# Designing a nanobody against a MarR family regulator

The target is a MarR family winged helix-turn-helix transcriptional regulator from Streptomyces lincolnensis. The site spans several helices and neighbouring loops, and the binder is a 119-residue nanobody.

Target sequence: MDDIDAPLPPDELGHRVSEVFDLIGALYRRGLRKLEQGEEVEGVSVGVRSVLTLLHRYGPMTVPQMGRVMTLTRQFVQRMVNDALARGWVETTPNPAHQRSSLIRITDEGETVITTILTREHELNRQVGGDLTDAELRACKRVLKEMLRTFDHVEAD

Starting nanobody: EVQLVESGGGVVQPGGSLRLSCAASGSLSSFNLVAWYRQAPGKQRELVALINSLGNTDSADSVKGRFTISRVNAKDTVYLQMNSLRPEDTALYYCYMRRPRGPYRDEYWGQGTLVTVSS

Backbone model:
């Protein structure tokens, strides 16, 4: 008797993972277009929005930490942080004990900016799938985390 | 509902040490930022030290080198080790924890534990 919750054989798992990848690609492209439309509304680039979101979520971070989370180079992230610094939305923590990198923290003005953006996006997200369950969302997140972990160990060449 | 219970406050002489504890009733690992704040009589509440879920710490200039924040997820407990205490460290010390919830943050405060530094 087959168990509906049993792990899939590797070949079947590979096919199902490919279907998830196709959806990820489509979601990414549509999500990026939505974020770009938000740039016109709030006057905040997608890159700066991403920095503010991380700092809003985690509190103070270094540029290398943000780069690892966003899968972007330090140089690219530093440019986004510099833009946010110029707008007064983030600040550095003057701490000589941080020998390799300063901590970046979000300011009260930056919190207001990102909260406005996240509230608008939440209204859009509330329209997604009226019958989705907590169990389905947990399962989806688990699958995505497993895929991310696997690709961290896969060599590019 | 998450509840935060501080302990470890008391009366100590200048130069002494105390360790404050904050026990969380839920899983500590669900909080992205954990901190200690303090409020002295007649002053506004101020940040003392923070630690986030990535392991970053920061502290107020007035306590750098003297106070250390740490977290032990297995015990769902956050600590503040306070060394070289001074009379100006006398205050009510509050545990604070936060985590994101959608566009907002859930924030939790303890009731506070009193630290008195006097001769």

On the target, helical residues H56, R57 and Y58 lead through a loop, G59 to T62, to Q65 and V69 on the next helix. Loop residue L103 and a helical face running from E111 to H122 extend the site. Numbering is sequential along each chain and follows no antibody scheme.

All structures and binding effects here are computed, with none measured. Each mutant is made from, and compared with, the template, meaning the best design so far. Substitutions are always in the nanobody.

## 1. L33Y

Q: Is L33Y predicted to cost us anything in binding?

A: No, predicted binding holds. In CDR1, L33 only grazes target Y58, while the larger tyrosine rests against target G59 and P60. The added contact brings no clear benefit, so the template keeps leucine.

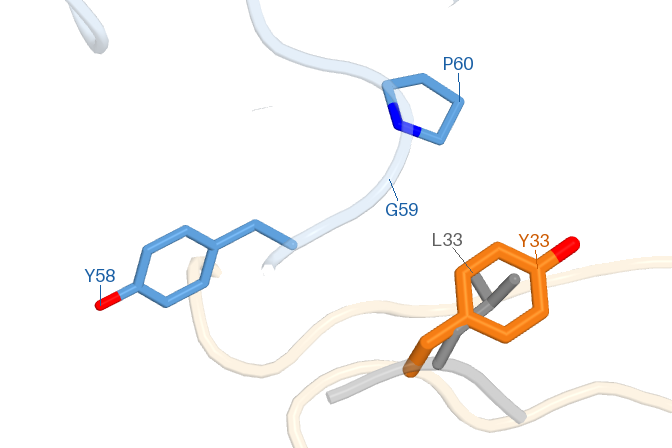
L33Y beside target Y58, G59 and P60, with the old side chain gray, the new one orange and target residues blue. Here and below, any dashes link polar atoms that lie close in one sampled model; the text follows the consensus of the predictions, so the two can differ.

## 2. L50R

Q: Does the L50R mutant gain or lose predicted affinity?

A: It loses a great deal of predicted affinity. L50 in CDR2 lies against target P60, and with arginine the nanobody cannot be placed reliably. A long, charged side chain probably suits the nonpolar proline ring poorly.

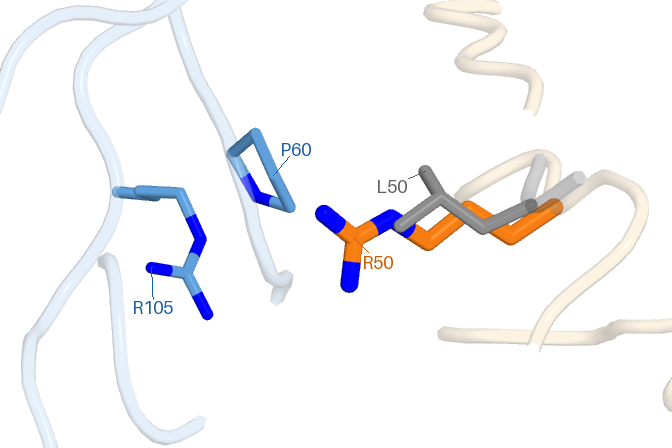
L50R with target P60 and R105.

## 3. L50I/N52R/S53Y/N56P

Q: Is modelled binding worse or better with L50I/N52R/S53Y/N56P?

A: Far worse, in the model. In the template's CDR2, L50 meets target P60, S53 brushes target Y58, and N52 hydrogen-bonds to the backbone of both those target residues. N56 bonds to target Q65 and the P60 backbone. The mutant has no dependable pose. Losing the asparagines' bonds is a plausible cause, but no substitution is isolated.

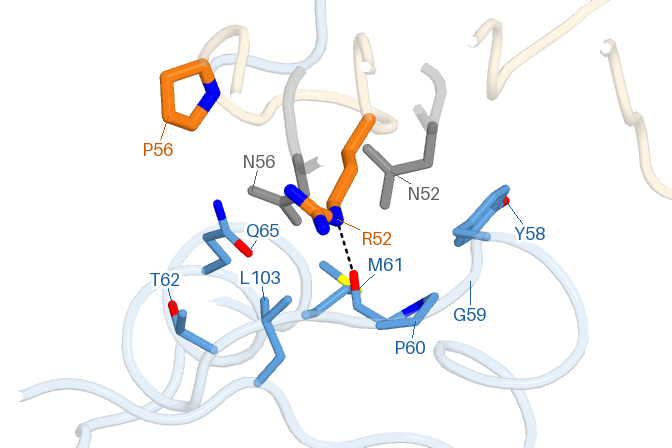
N52R and N56P with target Y58 to T62, Q65 and L103.

## 4. L54R

Q: Is predicted binding preserved in the L54R mutant?

A: No, it is predicted to fall. L54 in CDR2 nestles against target Y58 and M61, whereas arginine only skims target Q65 and V69. CDR1 gains contacts, but binder N52 and N56 lose bonds to the target backbone. This patch seems to prefer a hydrophobic partner.

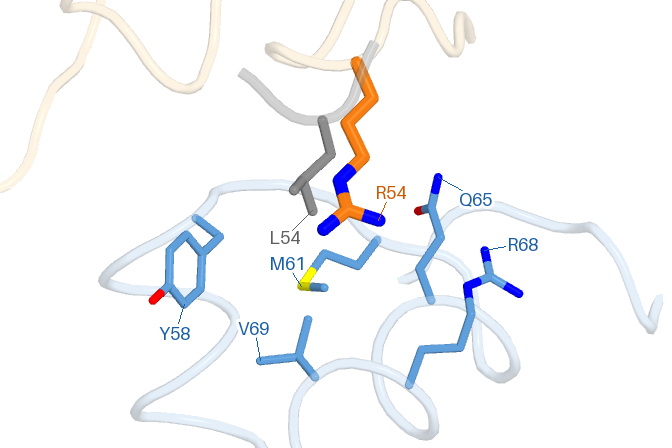
L54R with target Y58, M61, Q65, R68 and V69.

## 5. R105A

Q: How would R105A change the binder's modelled engagement with the target?

A: It weakens modelled engagement. Binder R105, in CDR3, leans on target H56 and forms a salt bridge with target E111. Alanine hardly reaches H56, the bridge disappears and the pose shifts. The short side chain probably leaves this area underused.

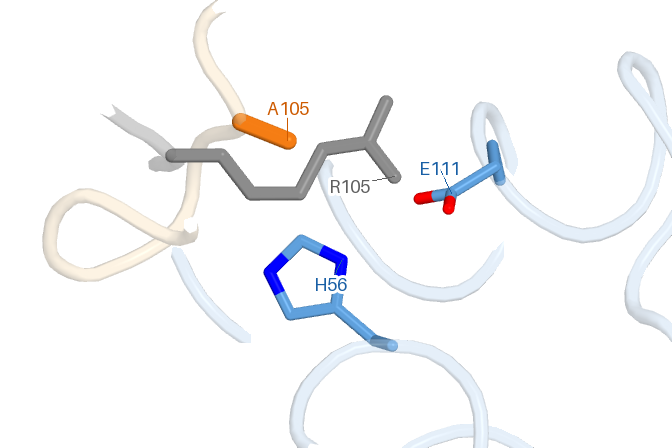
R105A with target H56 and E111.

## 6. N56K/D58N/Y104K/R105F

Q: Does N56K/D58N/Y104K/R105F cost any predicted binding?

A: Yes, the predicted loss is large. The mutant replaces hydrogen-bonding N56 and lightly contacting Y104. It also removes the charges that pair binder D58 with target R105 and binder R105 with target E111. No trustworthy pose emerges, and the blame cannot be divided.

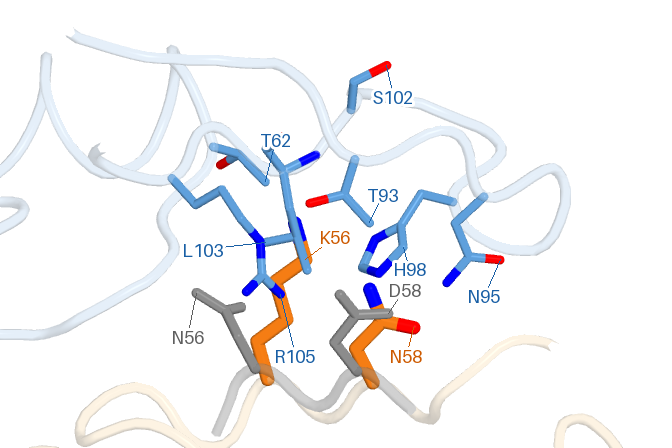
N56K and D58N, laid onto the template's pose, with target residues including T62, L103 and R105.

## 7. Y104D

Q: Is the Y104D mutant expected to gain or lose affinity?

A: Expected affinity drops sharply. Y104 in CDR3 makes only glancing contact with target H56 and T119, yet aspartate leaves the binding mode uncertain. Those contacts do not explain so large an effect. The aromatic ring may help shape CDR3.

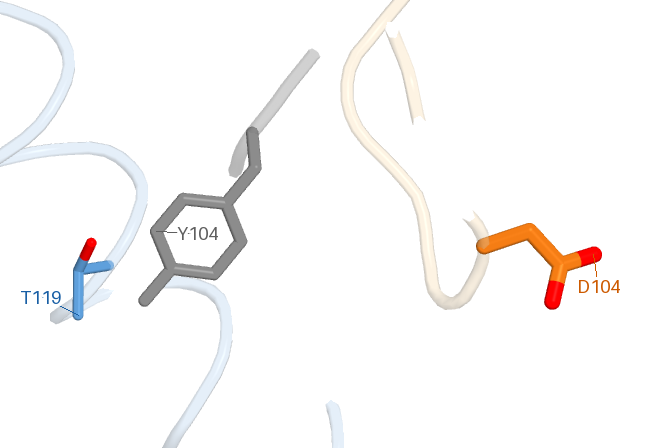
Y104D, laid onto the template's pose, with target T119.

## 8. L33N/T57V/R98K/P103F

Q: Is computed binding worse or better with L33N/T57V/R98K/P103F?

A: Computed binding is worse. Binder L33, T57 and R98 touch the target only lightly, while P103 in CDR3 sits against target L118, T119 and H122. Phenylalanine might fit that helix poorly, but with other substitutions present and no reliable pose, the cause stays open.

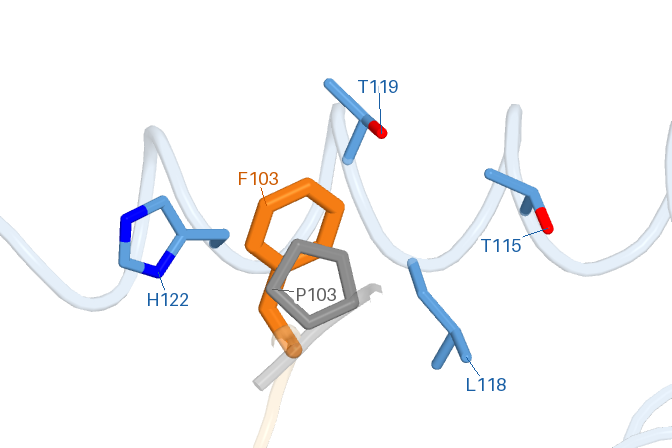
P103F with target T115, L118, T119 and H122.

## 9. S53E

Q: Does the S53E mutant preserve predicted binding?

A: No, predicted binding is reduced. S53 in CDR2 scarcely meets target Y58, and glutamate packs against it more fully. Contacts alone do not explain the loss, though moving a carboxylate out of water and against a ring may be costly.

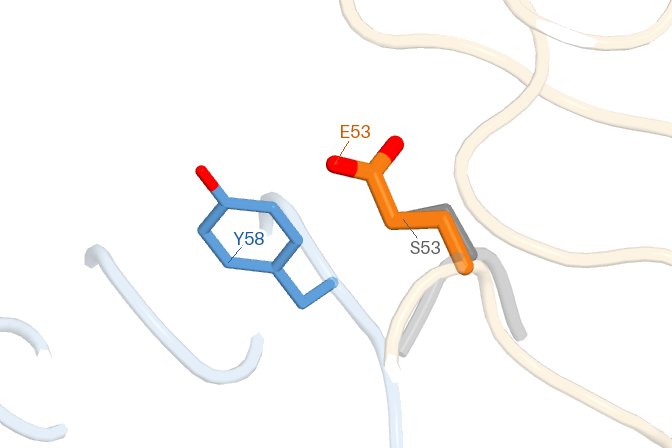
S53E with target Y58.

## 10. Y104N

Q: How is Y104N expected to change engagement with the target?

A: It is expected to weaken engagement. Like tyrosine, asparagine grazes target H56 and T119, and it also brushes T115. However, the pose shifts: binder P103 leaves target H122, and binder N52 and N56 lose bonds to the target backbone. Together with Y104D, this suggests that tyrosine helps position the interface indirectly.

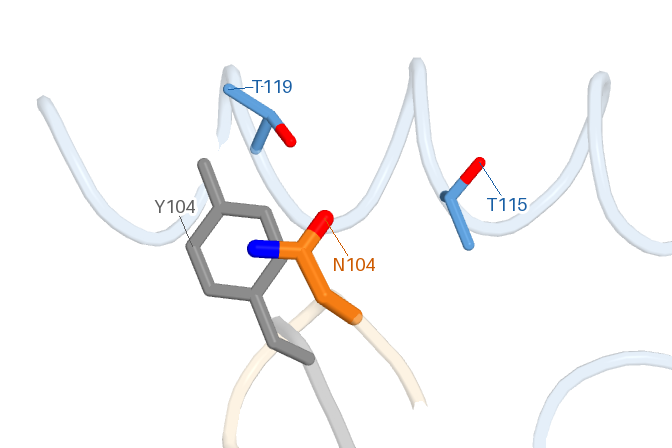
Y104N with target T115 and T119.

## 11. R105Y

Q: Does R105Y cost us anything in modelled binding?

A: No, modelled binding improves. Tyrosine keeps arginine's packing against target H56, trades the salt bridge with target E111 for a hydrogen bond, and bonds to the side chain and backbone of H56. The backbone of binder P103 now bonds to H56 too. A ring tipped with a hydroxyl seems well suited to packing and bonding here. This mutant becomes the template.

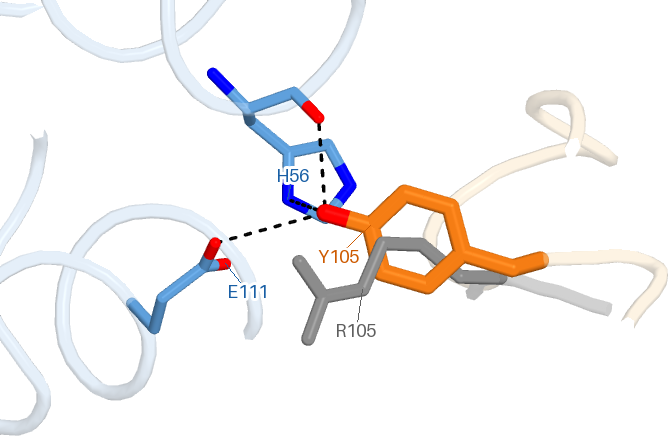
R105Y with target H56 and E111.

## 12. N56A

Q: Does the N56A mutant gain or lose computed affinity?

A: It loses computed affinity. Binder N56 hydrogen-bonds to target Q65 and the P60 backbone and rests on target L103. Alanine merely brushes target M61 and Q65, probably offering too little to replace those interactions.

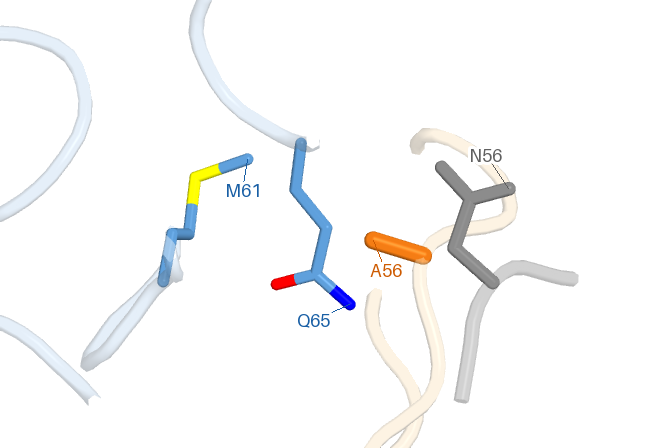
N56A with target M61 and Q65, the old binder laid onto the new pose.

## 13. L54M/P100W/P103Q/Y105I

Q: Is predicted binding worse or better with L54M/P100W/P103Q/Y105I?

A: It is predicted to be far worse. Binder M54 and W100 retain their predecessors' packing partners. Q103, however, loses proline's seat on the target helix, and I105 still meets target H56 but lacks tyrosine's hydrogen bonds. These losses are likely contributors, though this mutant cannot separate them.

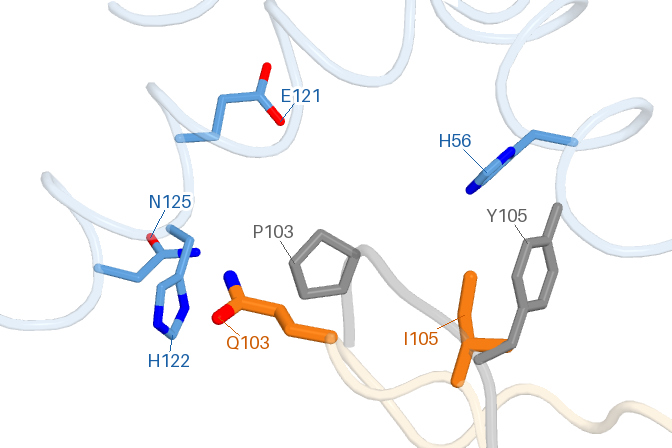
P103Q and Y105I with target H56, E121, H122 and N125, the old binder laid onto the new pose.

## 14. L33Y/N56I/P100V/Y105G

Q: Is modelled binding preserved in the L33Y/N56I/P100V/Y105G mutant?

A: Yes, it is essentially preserved in the model. Glycine gives up the hydrogen bonds of Y105. In a shifted pose, binder Y33 covers target Y58 to P60, I56 meets target M61 and Q65, and V100 meets target H56 and R57. New packing may offset the lost bonds. The template stays as it is.

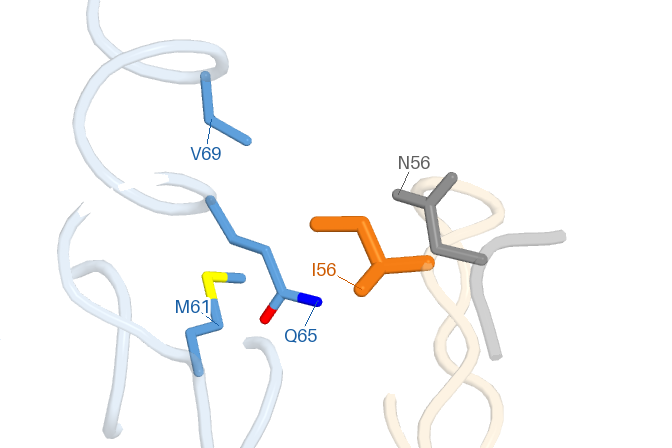
N56I with target M61, Q65 and V69, the old binder laid onto the new pose.

## 15. P103M

Q: What would P103M do to predicted engagement?

A: It weakens predicted engagement. Methionine keeps contact with target L118 and H122 but loses proline's packing against target T119 and its backbone bond to target H56. Binder Y105 also loses its bond to target E111. Proline's rigid ring probably holds CDR3 in a shape that fits this surface.

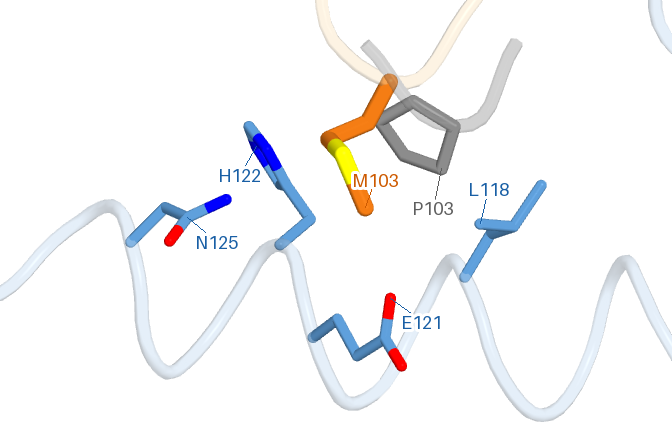
P103M with target L118, E121, H122 and N125, the old binder laid onto the new pose.

## 16. L50E/T57S/P100Q/Y104D

Q: Is L50E/T57S/P100Q/Y104D expected to cost any binding?

A: Yes, a large loss is expected. In the template, L50 rests on target P60 and P100 on target R57, while T57 and Y104 make marginal contact. The mutant cannot be positioned with confidence. Y104D was damaging alone, and L50E puts a charge beside target P60 as L50R did, so either or both could contribute.

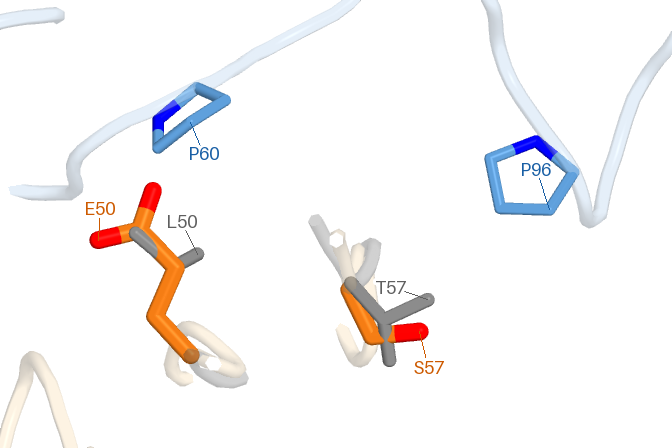
L50E and T57S, laid onto the template's pose, with target P60 and P96.

## 17. S53I/N56I/D58N/P100V

Q: Does the S53I/N56I/D58N/P100V mutant gain or lose predicted affinity?

A: It gains predicted affinity. The pose shifts, and I53 packs against target Y58, which serine only grazed. I56 gives up asparagine's hydrogen bonds to lean on target Q65. Binder N58, replacing a weakly contacting aspartate, bonds to target Q65 and rests on L103. V100 reaches target H56 as well as R57. Broader packing, with Q65 still bonded, may explain the gain, but the credit belongs to the set. This mutant becomes the template.

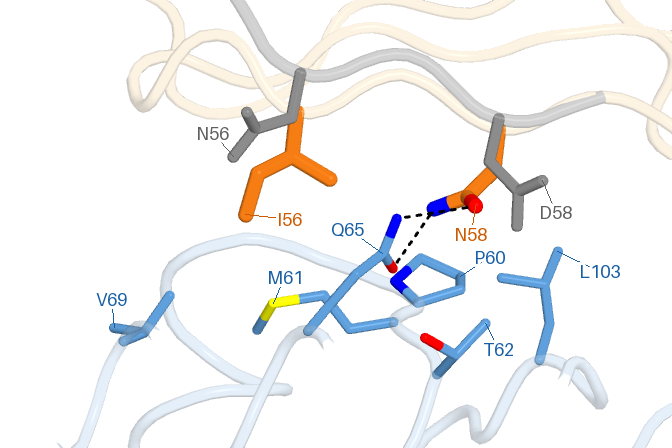
N56I and D58N with target P60 to T62, Q65, V69 and L103, the old binder laid onto the new pose.

## 18. L33I/L54T/V100Y/G102K

Q: Is computed binding worse or better with L33I/L54T/V100Y/G102K?

A: Computed binding is far worse. I33 packs more closely against target Y58 and G59, and Y100 keeps valine's partners. However, T54 loses target V69, and K102 loses glycine's backbone bond to target H56. Bonds from binder N32 to target R57 and from binder R98 to the H56 side chain also vanish. These losses may outweigh the added packing, though no single substitution can be blamed.

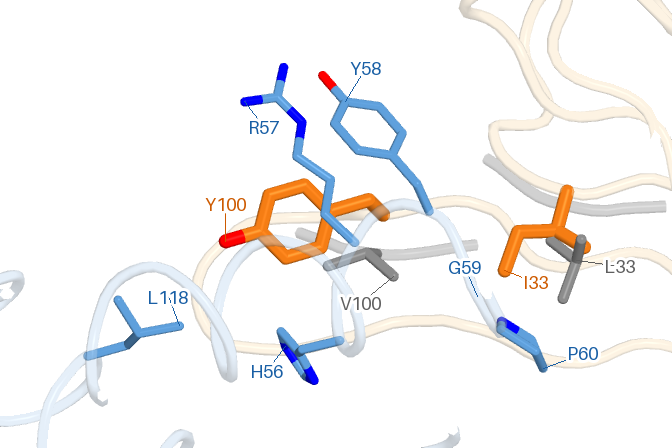
V100Y and L33I with target H56 to P60 and L118.

## The best design

The best design is mutant 17, which carries S53I/N56I/D58N/P100V/R105Y relative to the start. It is predicted to bind far better than the starting nanobody, with moderate confidence in the modelled interface.

Final nanobody: EVQLVESGGGVVQPGGSLRLSCAASGSLSSFNLVAWYRQAPGKQRELVALINILGITNSADSVKGRFTISRVNAKDTVYLQMNSLRPEDTALYYCYMRRVRGPYYDEYWGQGTLVTVSS

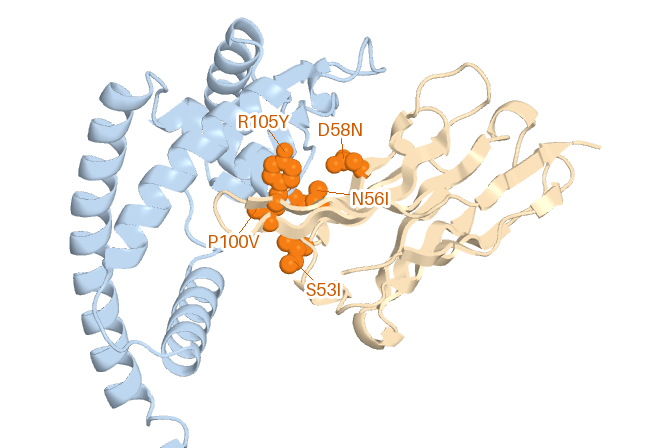
The whole final complex, with the target pale blue, the binder pale orange and side chains that differ from the start as orange spheres.

## What this target wants from a binder

In CDR2, the predictions favor hydrophobic side chains: L50 against target P60, I53 and L54 around target Y58, and I56 against target Q65. Neutral amides supply hydrogen bonds, from binder N32 in CDR1 and N52 to the target backbone and from binder N58 to target Q65. The gain from I53, I56 and N58 is seen only as a group with V100.

In CDR3, the predictions favor surrounding target H56. Binder R98 bonds to it and pairs with target E111, V100 packs against it, and G102 bonds through its backbone. Rigid P103 suits the target helix from T115 to H122. Tyrosine is preferred at binder position 105, between target H56 and E111, and at 104 despite little direct contact.

The predictions disfavor the charged substitutions tried at binder positions 50, 53 and 54, a lone change to alanine at 56 or 105, small polar residues at 104, and replacing the proline at 103.